Scientist: An isoleucine on a helix marks the centre of this site, on a HicB-like antitoxin domain-containing protein from an Acidobacteriota bacterium.

The target sequence is: MQLHAVQVPVSAPVLVECIFWPEDDAWKGASQELSLSVHGSNFEETKRNMEAALQIYIQSVLHNHKTRQRKRD

The starting binder, a nanobody, is: EVQLVESGGGLVQPGRSLTLSCAASGFTSGIVAMGWYRQAPGKQRELVAAISSGGAYIADSVKGRFTISRDNAKNSIYLQMNSLRPEDTALYYCAALIRRRGILSLYWGQGTQVTVSS

Predicted starting complex, target first:
């Protein structure tokens, strides 16, 4: 049996609506669609924390197709 | 409250190995994923590896050299770093994505420095 396994790269922008606001000398950010919340000391840090949270969520939680089903255990 | 404590960083020569550890304490029942980010001077923080009940993710830049594992009983994750290169020099952060009362939040550790140099 000859199988031709090829990784097909897929790249598409994923737009996630996020809101950011100052609160008690800090900043908060949220994605209502994903029920995701972050905070930071300023807007830029809070936005970076949201980006990080989205990255780990997508790569580790929504893993069906990106992490493959190859298991040795 | 959740606390993440990293350990295992240090100064090593190129080609050597290190194992980073991250232990989560406090409210840990809602952990959905944990992972490692790194930030080198002058660069953006990048996700290096992540793990959840559905499996593990390893970034292309370190695939084949780094692996991630999890000890659920200790709420800990480990990053095994083999064949270290100078470009792996960075501050490595543990992070945990935790769901609490329906809200996902990302928590950060303080970071552990890894320096790969002759």
């Amino acid at each position: 049996m000859q199988l031709h396994a090829v990784q097909v790269p897929v790249s598409a922008p994923v737009l996630v609506e996020c809101i950011f606001w100052p609160e008690d000398d800090a900043w908060k950010g949220a994605s209502q669609e994903l029920s995701l919340s972050v905070h930071g000391s300023n807007f830029e840090e809070t936005k970076r924390n949201m980006e990080a949270a989205l990255q780990i969520y997508i790569q580790s939680v929504l893993h069906n197709h990106k992490t493959r089903q190859r298991k040795r255990d | 409250e959740v606390q993440l404590v990293e350990s295992g960083g240090g100064l090593v020569q190129p080609g050597r190995s290190l194992t980073l550890s991250c232990a989560a304490s406090g409210f840990t029942s809602g952990i959905v994923a944990m992972g490692w980010y790194r930030q080198a001077p002058g660069k953006q923080r990048e996700l290096v590896a992540a793990i959840s009940s559905g499996g593990a993710y390893i970034a292309d830049s370190v695939k084949g050299r780094f692996t991630i594992s999890r000890d659920n009983a200790k709420n800990s994750i480990y990053l095994q770093m083999n064949s270290l290169r100078p470009e792996d020099t960075a501050l490595y952060y543990c992070a945990a994505l935790i769901r609490r009362r329906g809200i996902l939040s990302l928590y950060w550790g303080q970071g552990t420095q890894v320096t790969v140099s002759s």

How do they meet?

Colleague: All structures and binding effects here are computed by a model rather than measured. Numbering is sequential along each chain, without an antibody scheme. That isoleucine is target I56, touched by binder A33 in CDR1, A50 in CDR2 and L97 in CDR3. The binder's framework residues Y37, L47 and W108 also lie against the helix, while its L104 pairs backbone to backbone with target strand residues S35 and S37.

Scientist: Does L97M in the binder strengthen or weaken the complex?

Colleague: It is predicted to weaken it. Leucine rests against target I56 and Y57. Methionine keeps both and reaches target A53, but binder S52 loses its packing against target S60. The branched, less flexible leucine may fit this hydrophobic patch better.

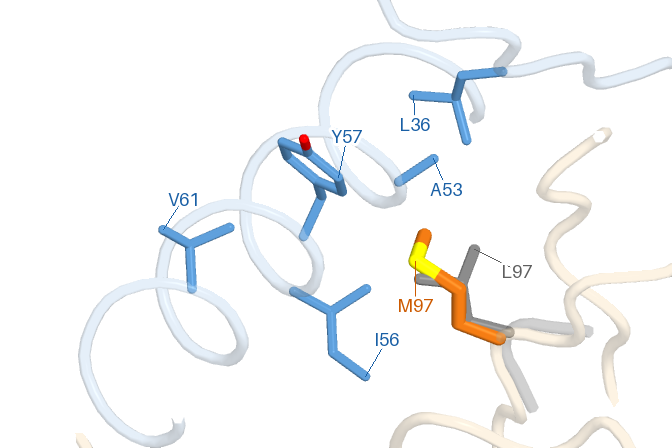
L97M near target A53, I56 and Y57, with the old side chain gray, the new one orange and target residues blue. In every panel, a dashed line is a polar contact in that particular model; the text goes by what most predictions agree on, which may be fewer bonds.

Scientist: How would you categorise Y57R with G102Q?

Colleague: As affinity-reducing, in the prediction. The binder's own Y57, in CDR2, lies against target Q59, as does the arginine. Position 102 in CDR3 only grazes target S35 either way. These contacts don't explain the loss, and neither substitution can be blamed alone.

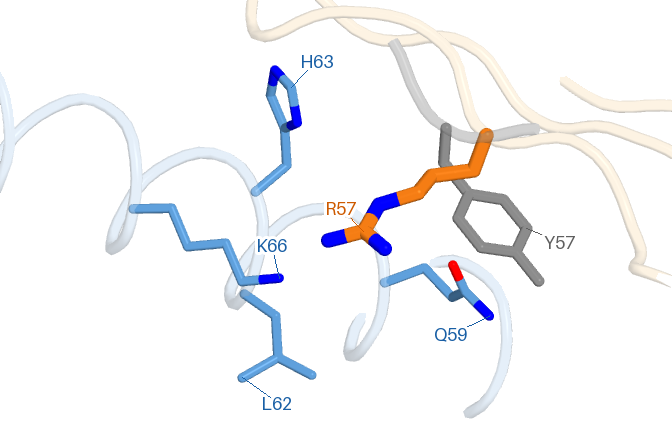
Binder Y57R beside target Q59, L62, H63 and K66.

Scientist: How would you describe the impact of Y57A alone?

Colleague: Negative, the model suggests. Alanine still touches target Q59, but a methyl group presumably covers less of it than an aromatic ring does.

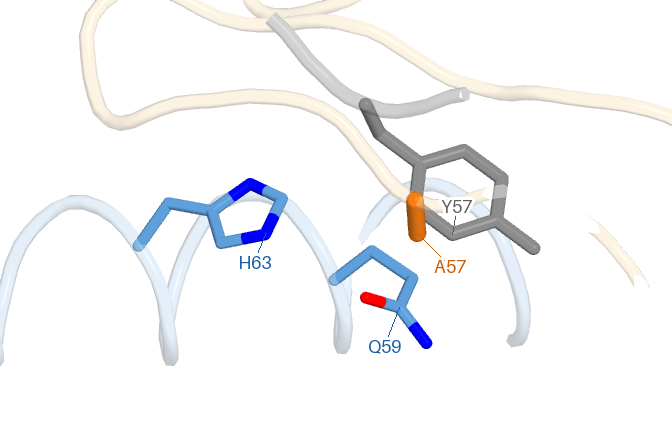
Binder Y57A with target Q59 and H63.

Scientist: What consequence does Y57L have?

Colleague: Predicted binding becomes weaker. Leucine also keeps the contact with target Q59, and binder S105 gains a hydrogen bond to target S37. Hydrophobic bulk apparently doesn't replace tyrosine, whose flat face may lie better along the glutamine.

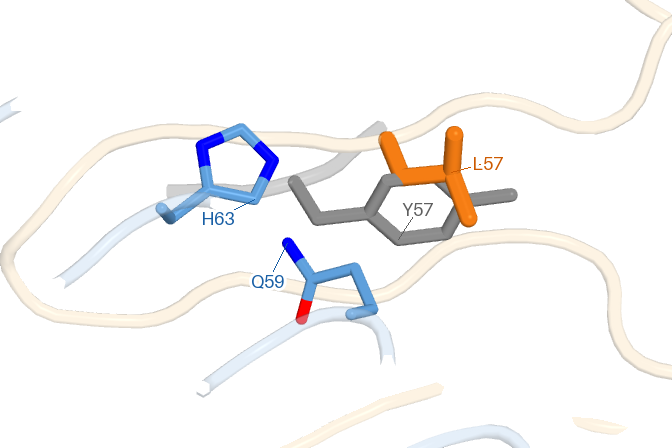
Binder Y57L next to target Q59 and H63.

Scientist: Can you identify the impact of G35F with S105I?

Colleague: Computed binding strength falls sharply, so the start remains the running best. Binder G35 in CDR1 just brushes target I56, and S105 in CDR3 skims target L36 and S37. The mutant cannot be placed reliably, so its contacts are unknown. A phenyl ring might crowd the helix, but that is conjecture.

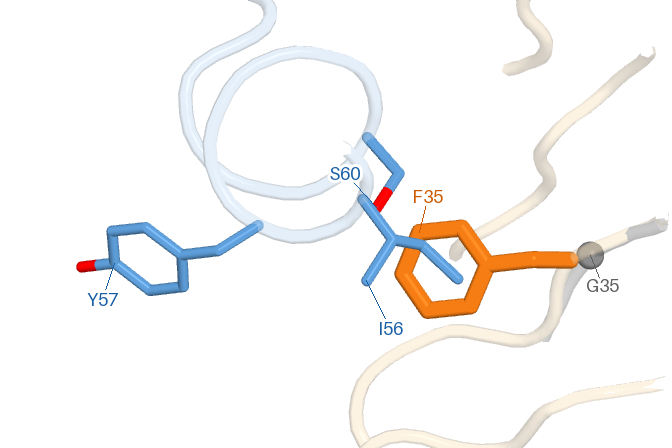
G35F laid onto the earlier design's pose, with target I56, Y57 and S60.

Scientist: Does G54R strengthen or weaken the complex?

Colleague: It strengthens the modelled complex and is carried forward in the running best. Glycine here in CDR2 hardly reaches target H63 and T67, whereas arginine lies against target V61 and H65, probably using its long aliphatic stem to extend the interface. Binder V32, Y37 and L97 also gain contacts with target Y57, I56 and A53 respectively, though binder A33 leaves target I56.

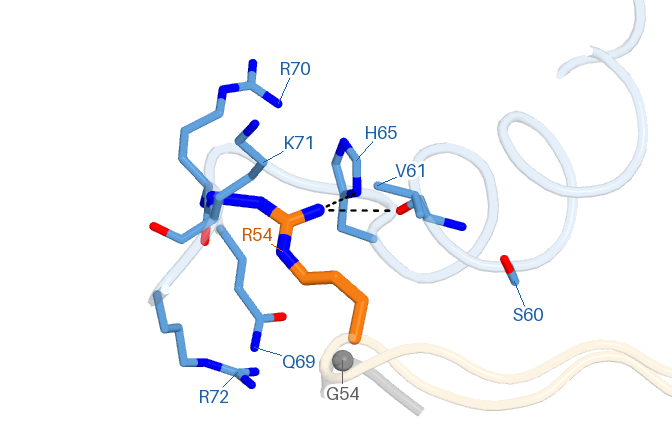
G54R with target S60, V61, H65 and nearby residues.

Scientist: Into which category does Y57W with L97R fall?

Colleague: Strongly affinity-reducing, by prediction, against the new running best. The binder adopts a different pose. Its residue 57 leaves target Q59 for L36, V38 and A53, while its residue 97 abandons target A53, I56 and Y57 to hydrogen-bond with the Q55 backbone. A charge may be unwelcome in that hydrophobic patch, though the tryptophan could also contribute.

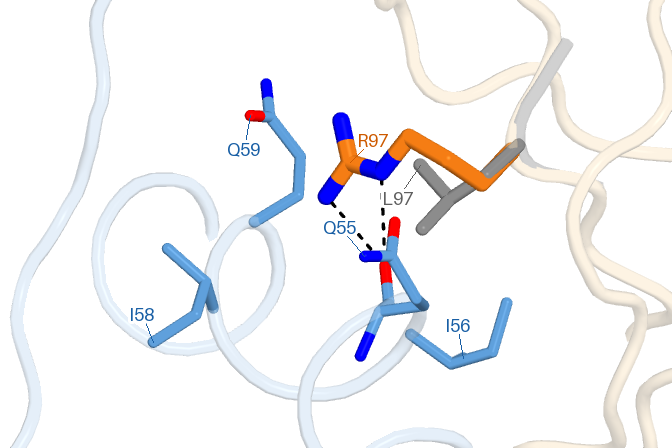
L97R with target Q55, I56, I58 and Q59, the old binder laid onto the new pose.

Scientist: How would you describe the effect of S52P with S105M?

Colleague: Negative, as modelled. Binder S52 in CDR2 hydrogen-bonds to the backbone of target S60. Proline touches target S60 and H63 but has no hydroxyl for that bond, and the methionine settles against target S37. The pose shifts, separating binder L47 from target Q59. The lost bond is a plausible cause, but this pair doesn't isolate it.

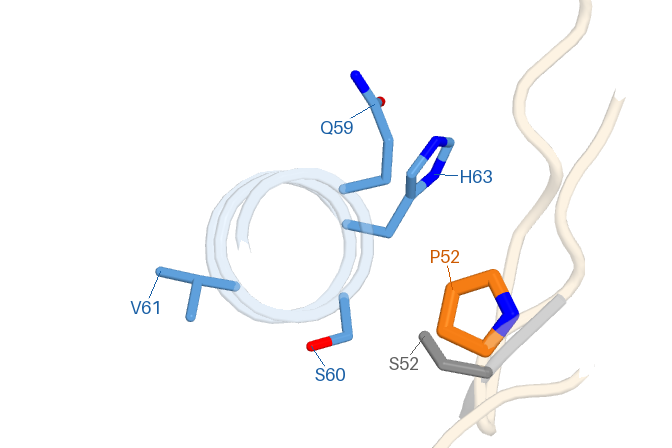
S52P beside target Q59, S60, V61 and H63.

Scientist: What does S52I alone do to binding?

Colleague: Binding is expected to become much weaker. Isoleucine touches target Q59, S60 and H63, but the serine's hydrogen bond is gone and the pose shifts again. Binder V32, Y37 and L47 lose their contacts with target Y57, I56 and Q59 respectively. A small hydroxyl seems to seat the helix in a way that extra bulk cannot.

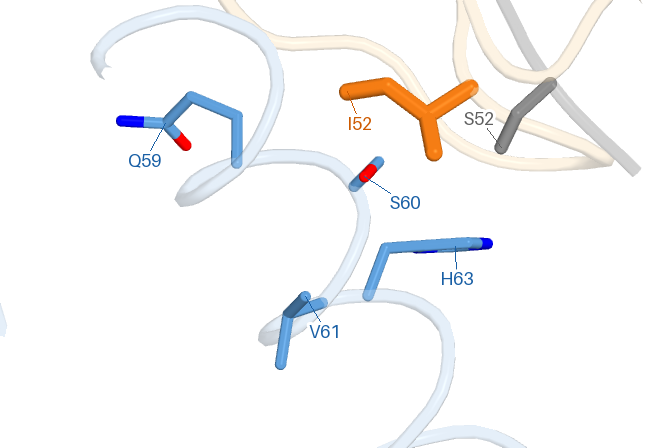
S52I near target Q59, S60, V61 and H63.

Scientist: Identify the impact of S52K with L104R.

Colleague: Predicted binding strength decreases. Lysine bonds to the backbone of target Q59 and L62 instead of S60, the pose shifts, and binder R54 leaves target V61. Arginine at 104 in CDR3 keeps leucine's strand pairing and its packing against target L36 and Y57, adding a bond to the target L34 backbone. The new bonds apparently don't repay the displacement, although either substitution could be responsible.

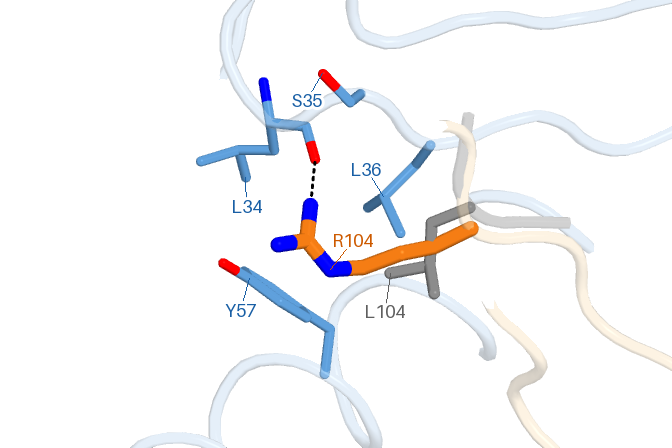
L104R with target L34, S35, L36 and Y57.

Scientist: Do R54N and L97M together strengthen or weaken the complex?

Colleague: They weaken it, in the model. The shorter asparagine gives up target V61 and H65 for N64, while methionine retains target A53, I56 and Y57. Losing reach at binder position 54 may matter, but L97M was already unfavorable alone, so the asparagine's share is unclear.

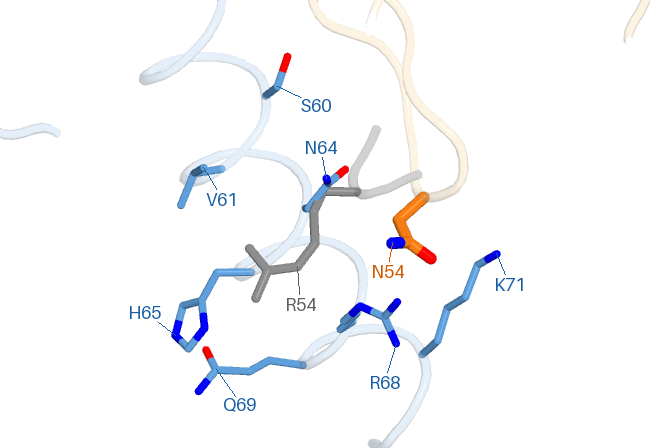
R54N with target V61, N64, H65 and their neighbours.

Scientist: How would you categorise R54K with L104I?

Colleague: As predicted to enhance affinity, and both substitutions enter the running best. Lysine keeps arginine's contact with target V61 but drops H65. Isoleucine preserves the backbone bonds to target S35 and S37 and the packing against L36 and Y57, and binder L106 gains target V38. A beta-branched residue favors strand geometry, which may help, but neither substitution can take the credit alone.

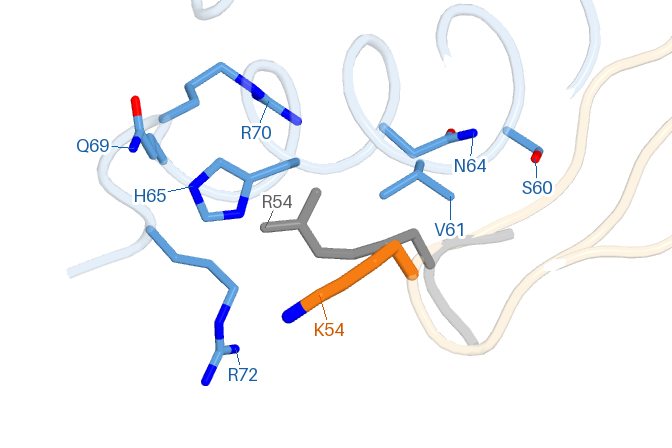
R54K near target S60, V61, N64 and H65.

Scientist: How would you describe the impact of I103N with S105Q?

Colleague: Negligible, by the prediction, so neither is kept. Before and after, these CDR3 residues only skim the target strand, 103 near S35 and S37, and 105 near S37. Their side chains probably contribute little to the interface.

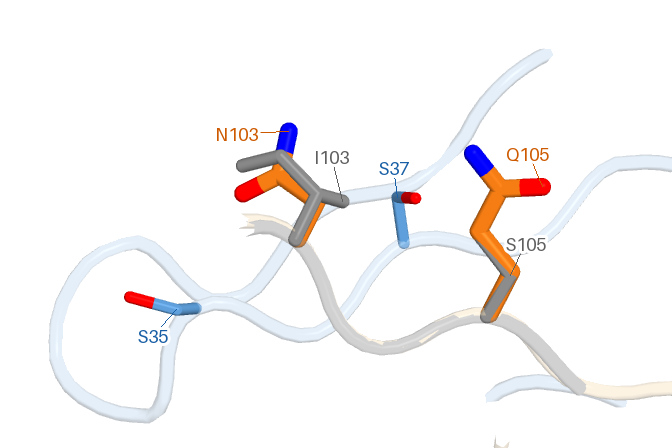
I103N and S105Q beside target S35 and S37.

Scientist: What consequence does S52D have?

Colleague: Modelled binding becomes weaker. Aspartate hydrogen-bonds to the side chains of target S60 and H63, replacing serine's bond to the S60 backbone. The pose shifts, pulling binder L47 off target I56 and Q59, and binder V32 off target Y57. As with the other replacements here, new local contacts seem to come at the cost of packing elsewhere.

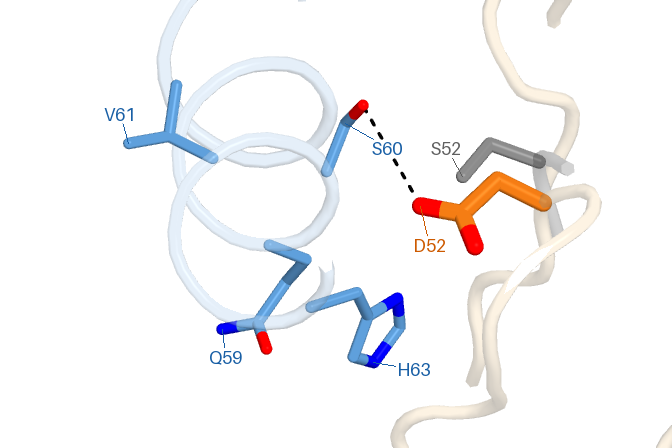
S52D with target Q59, S60, V61 and H63.

Scientist: What is the impact of A50I with L97F on binding strength?

Colleague: It is predicted to drop steeply. Binder A50 sits against target I56, and binder L97 against target A53, I56 and Y57. The mutant has no dependable pose from which to read contacts. Enlarging both side chains may overfill the space around the helix, even though both stay hydrophobic.

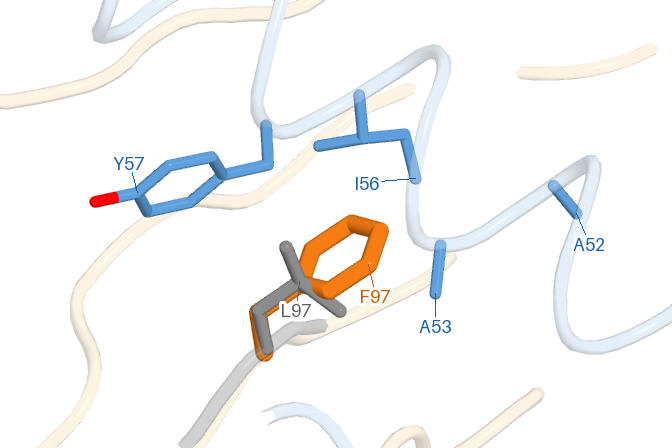
L97F laid onto the earlier design's pose, with target A52, A53, I56 and Y57.

Scientist: Does G102L with L106Q strengthen or weaken the complex?

Colleague: It weakens the computed complex. Binder position 102 still scarcely meets target S35. At 106 in CDR3, glutamine keeps target V38 and N49 and adds bonds to the backbone of S37 and N49, but loses leucine's contact with A53. Binder L47 also leaves target I56 and Q59, and binder W108 loses its bond to target N49. Added polar contacts may be poor compensation for that packing, though the glutamine isn't tested alone.

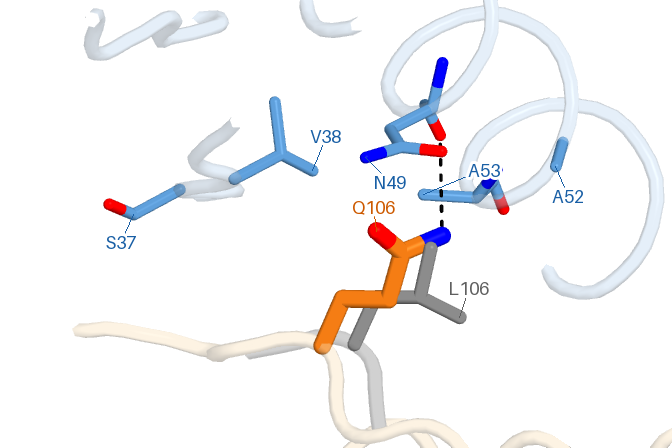
L106Q among target S37, V38, N49, A52 and A53.

Scientist: How would you categorise I104H?

Colleague: As affinity-reducing, according to the model. Histidine keeps the strand pairing and the contacts with target L36 and Y57, and adds packing and a hydrogen bond at target S35, while binder L47 loses target I56. An aliphatic side chain probably suits the surface of target L36 and Y57 better than a polar ring.

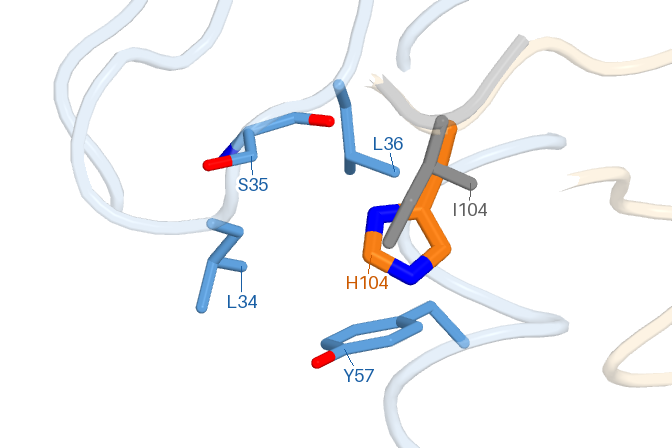
I104H beside target L34, S35, L36 and Y57.

Scientist: Which design is best overall?

Colleague: The one with G54K and L104I relative to the start, which it far surpasses in predicted binding. Its interface is modelled with confidence.

Its sequence is: EVQLVESGGGLVQPGRSLTLSCAASGFTSGIVAMGWYRQAPGKQRELVAAISSKGAYIADSVKGRFTISRDNAKNSIYLQMNSLRPEDTALYYCAALIRRRGIISLYWGQGTQVTVSS

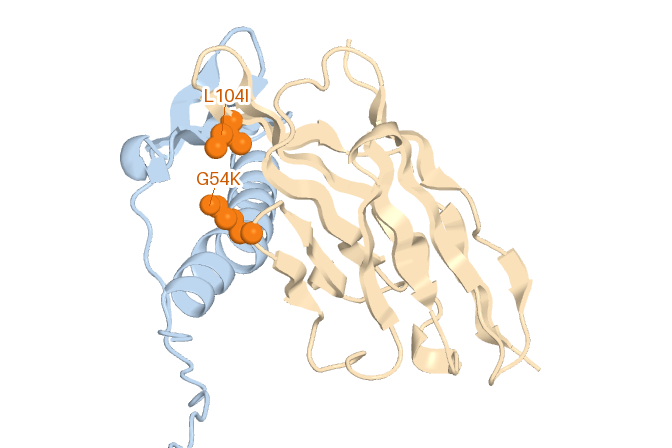
The whole final complex, with the target pale blue, the binder pale orange and the side chains that differ from the start, K54 and I104, as orange spheres.

Scientist: So what does this target want from a binder?

Colleague: The predictions favor a close, largely hydrophobic fit around target I56, supplied by binder Y37, L47, a small A50 and L97. Further along the helix, they favor serine at binder 52 for its bond to the target S60 backbone, tyrosine at binder 57 against target Q59, and a long side chain at binder 54, lysine or arginine, reaching target V61. At the strand, they favor backbone pairing with target S35 and S37, and aliphatic residues at binder 104 and 106.

They argue against replacing binder S52 or Y57, or putting methionine at 97 or histidine at 104. Paired substitutions suggest, less firmly, avoiding bulk at binder 35 and 50, a ring or charge at 97, and a polar residue at 106. Extra hydrogen bonds are not expected to help when packing along the helix is lost in exchange.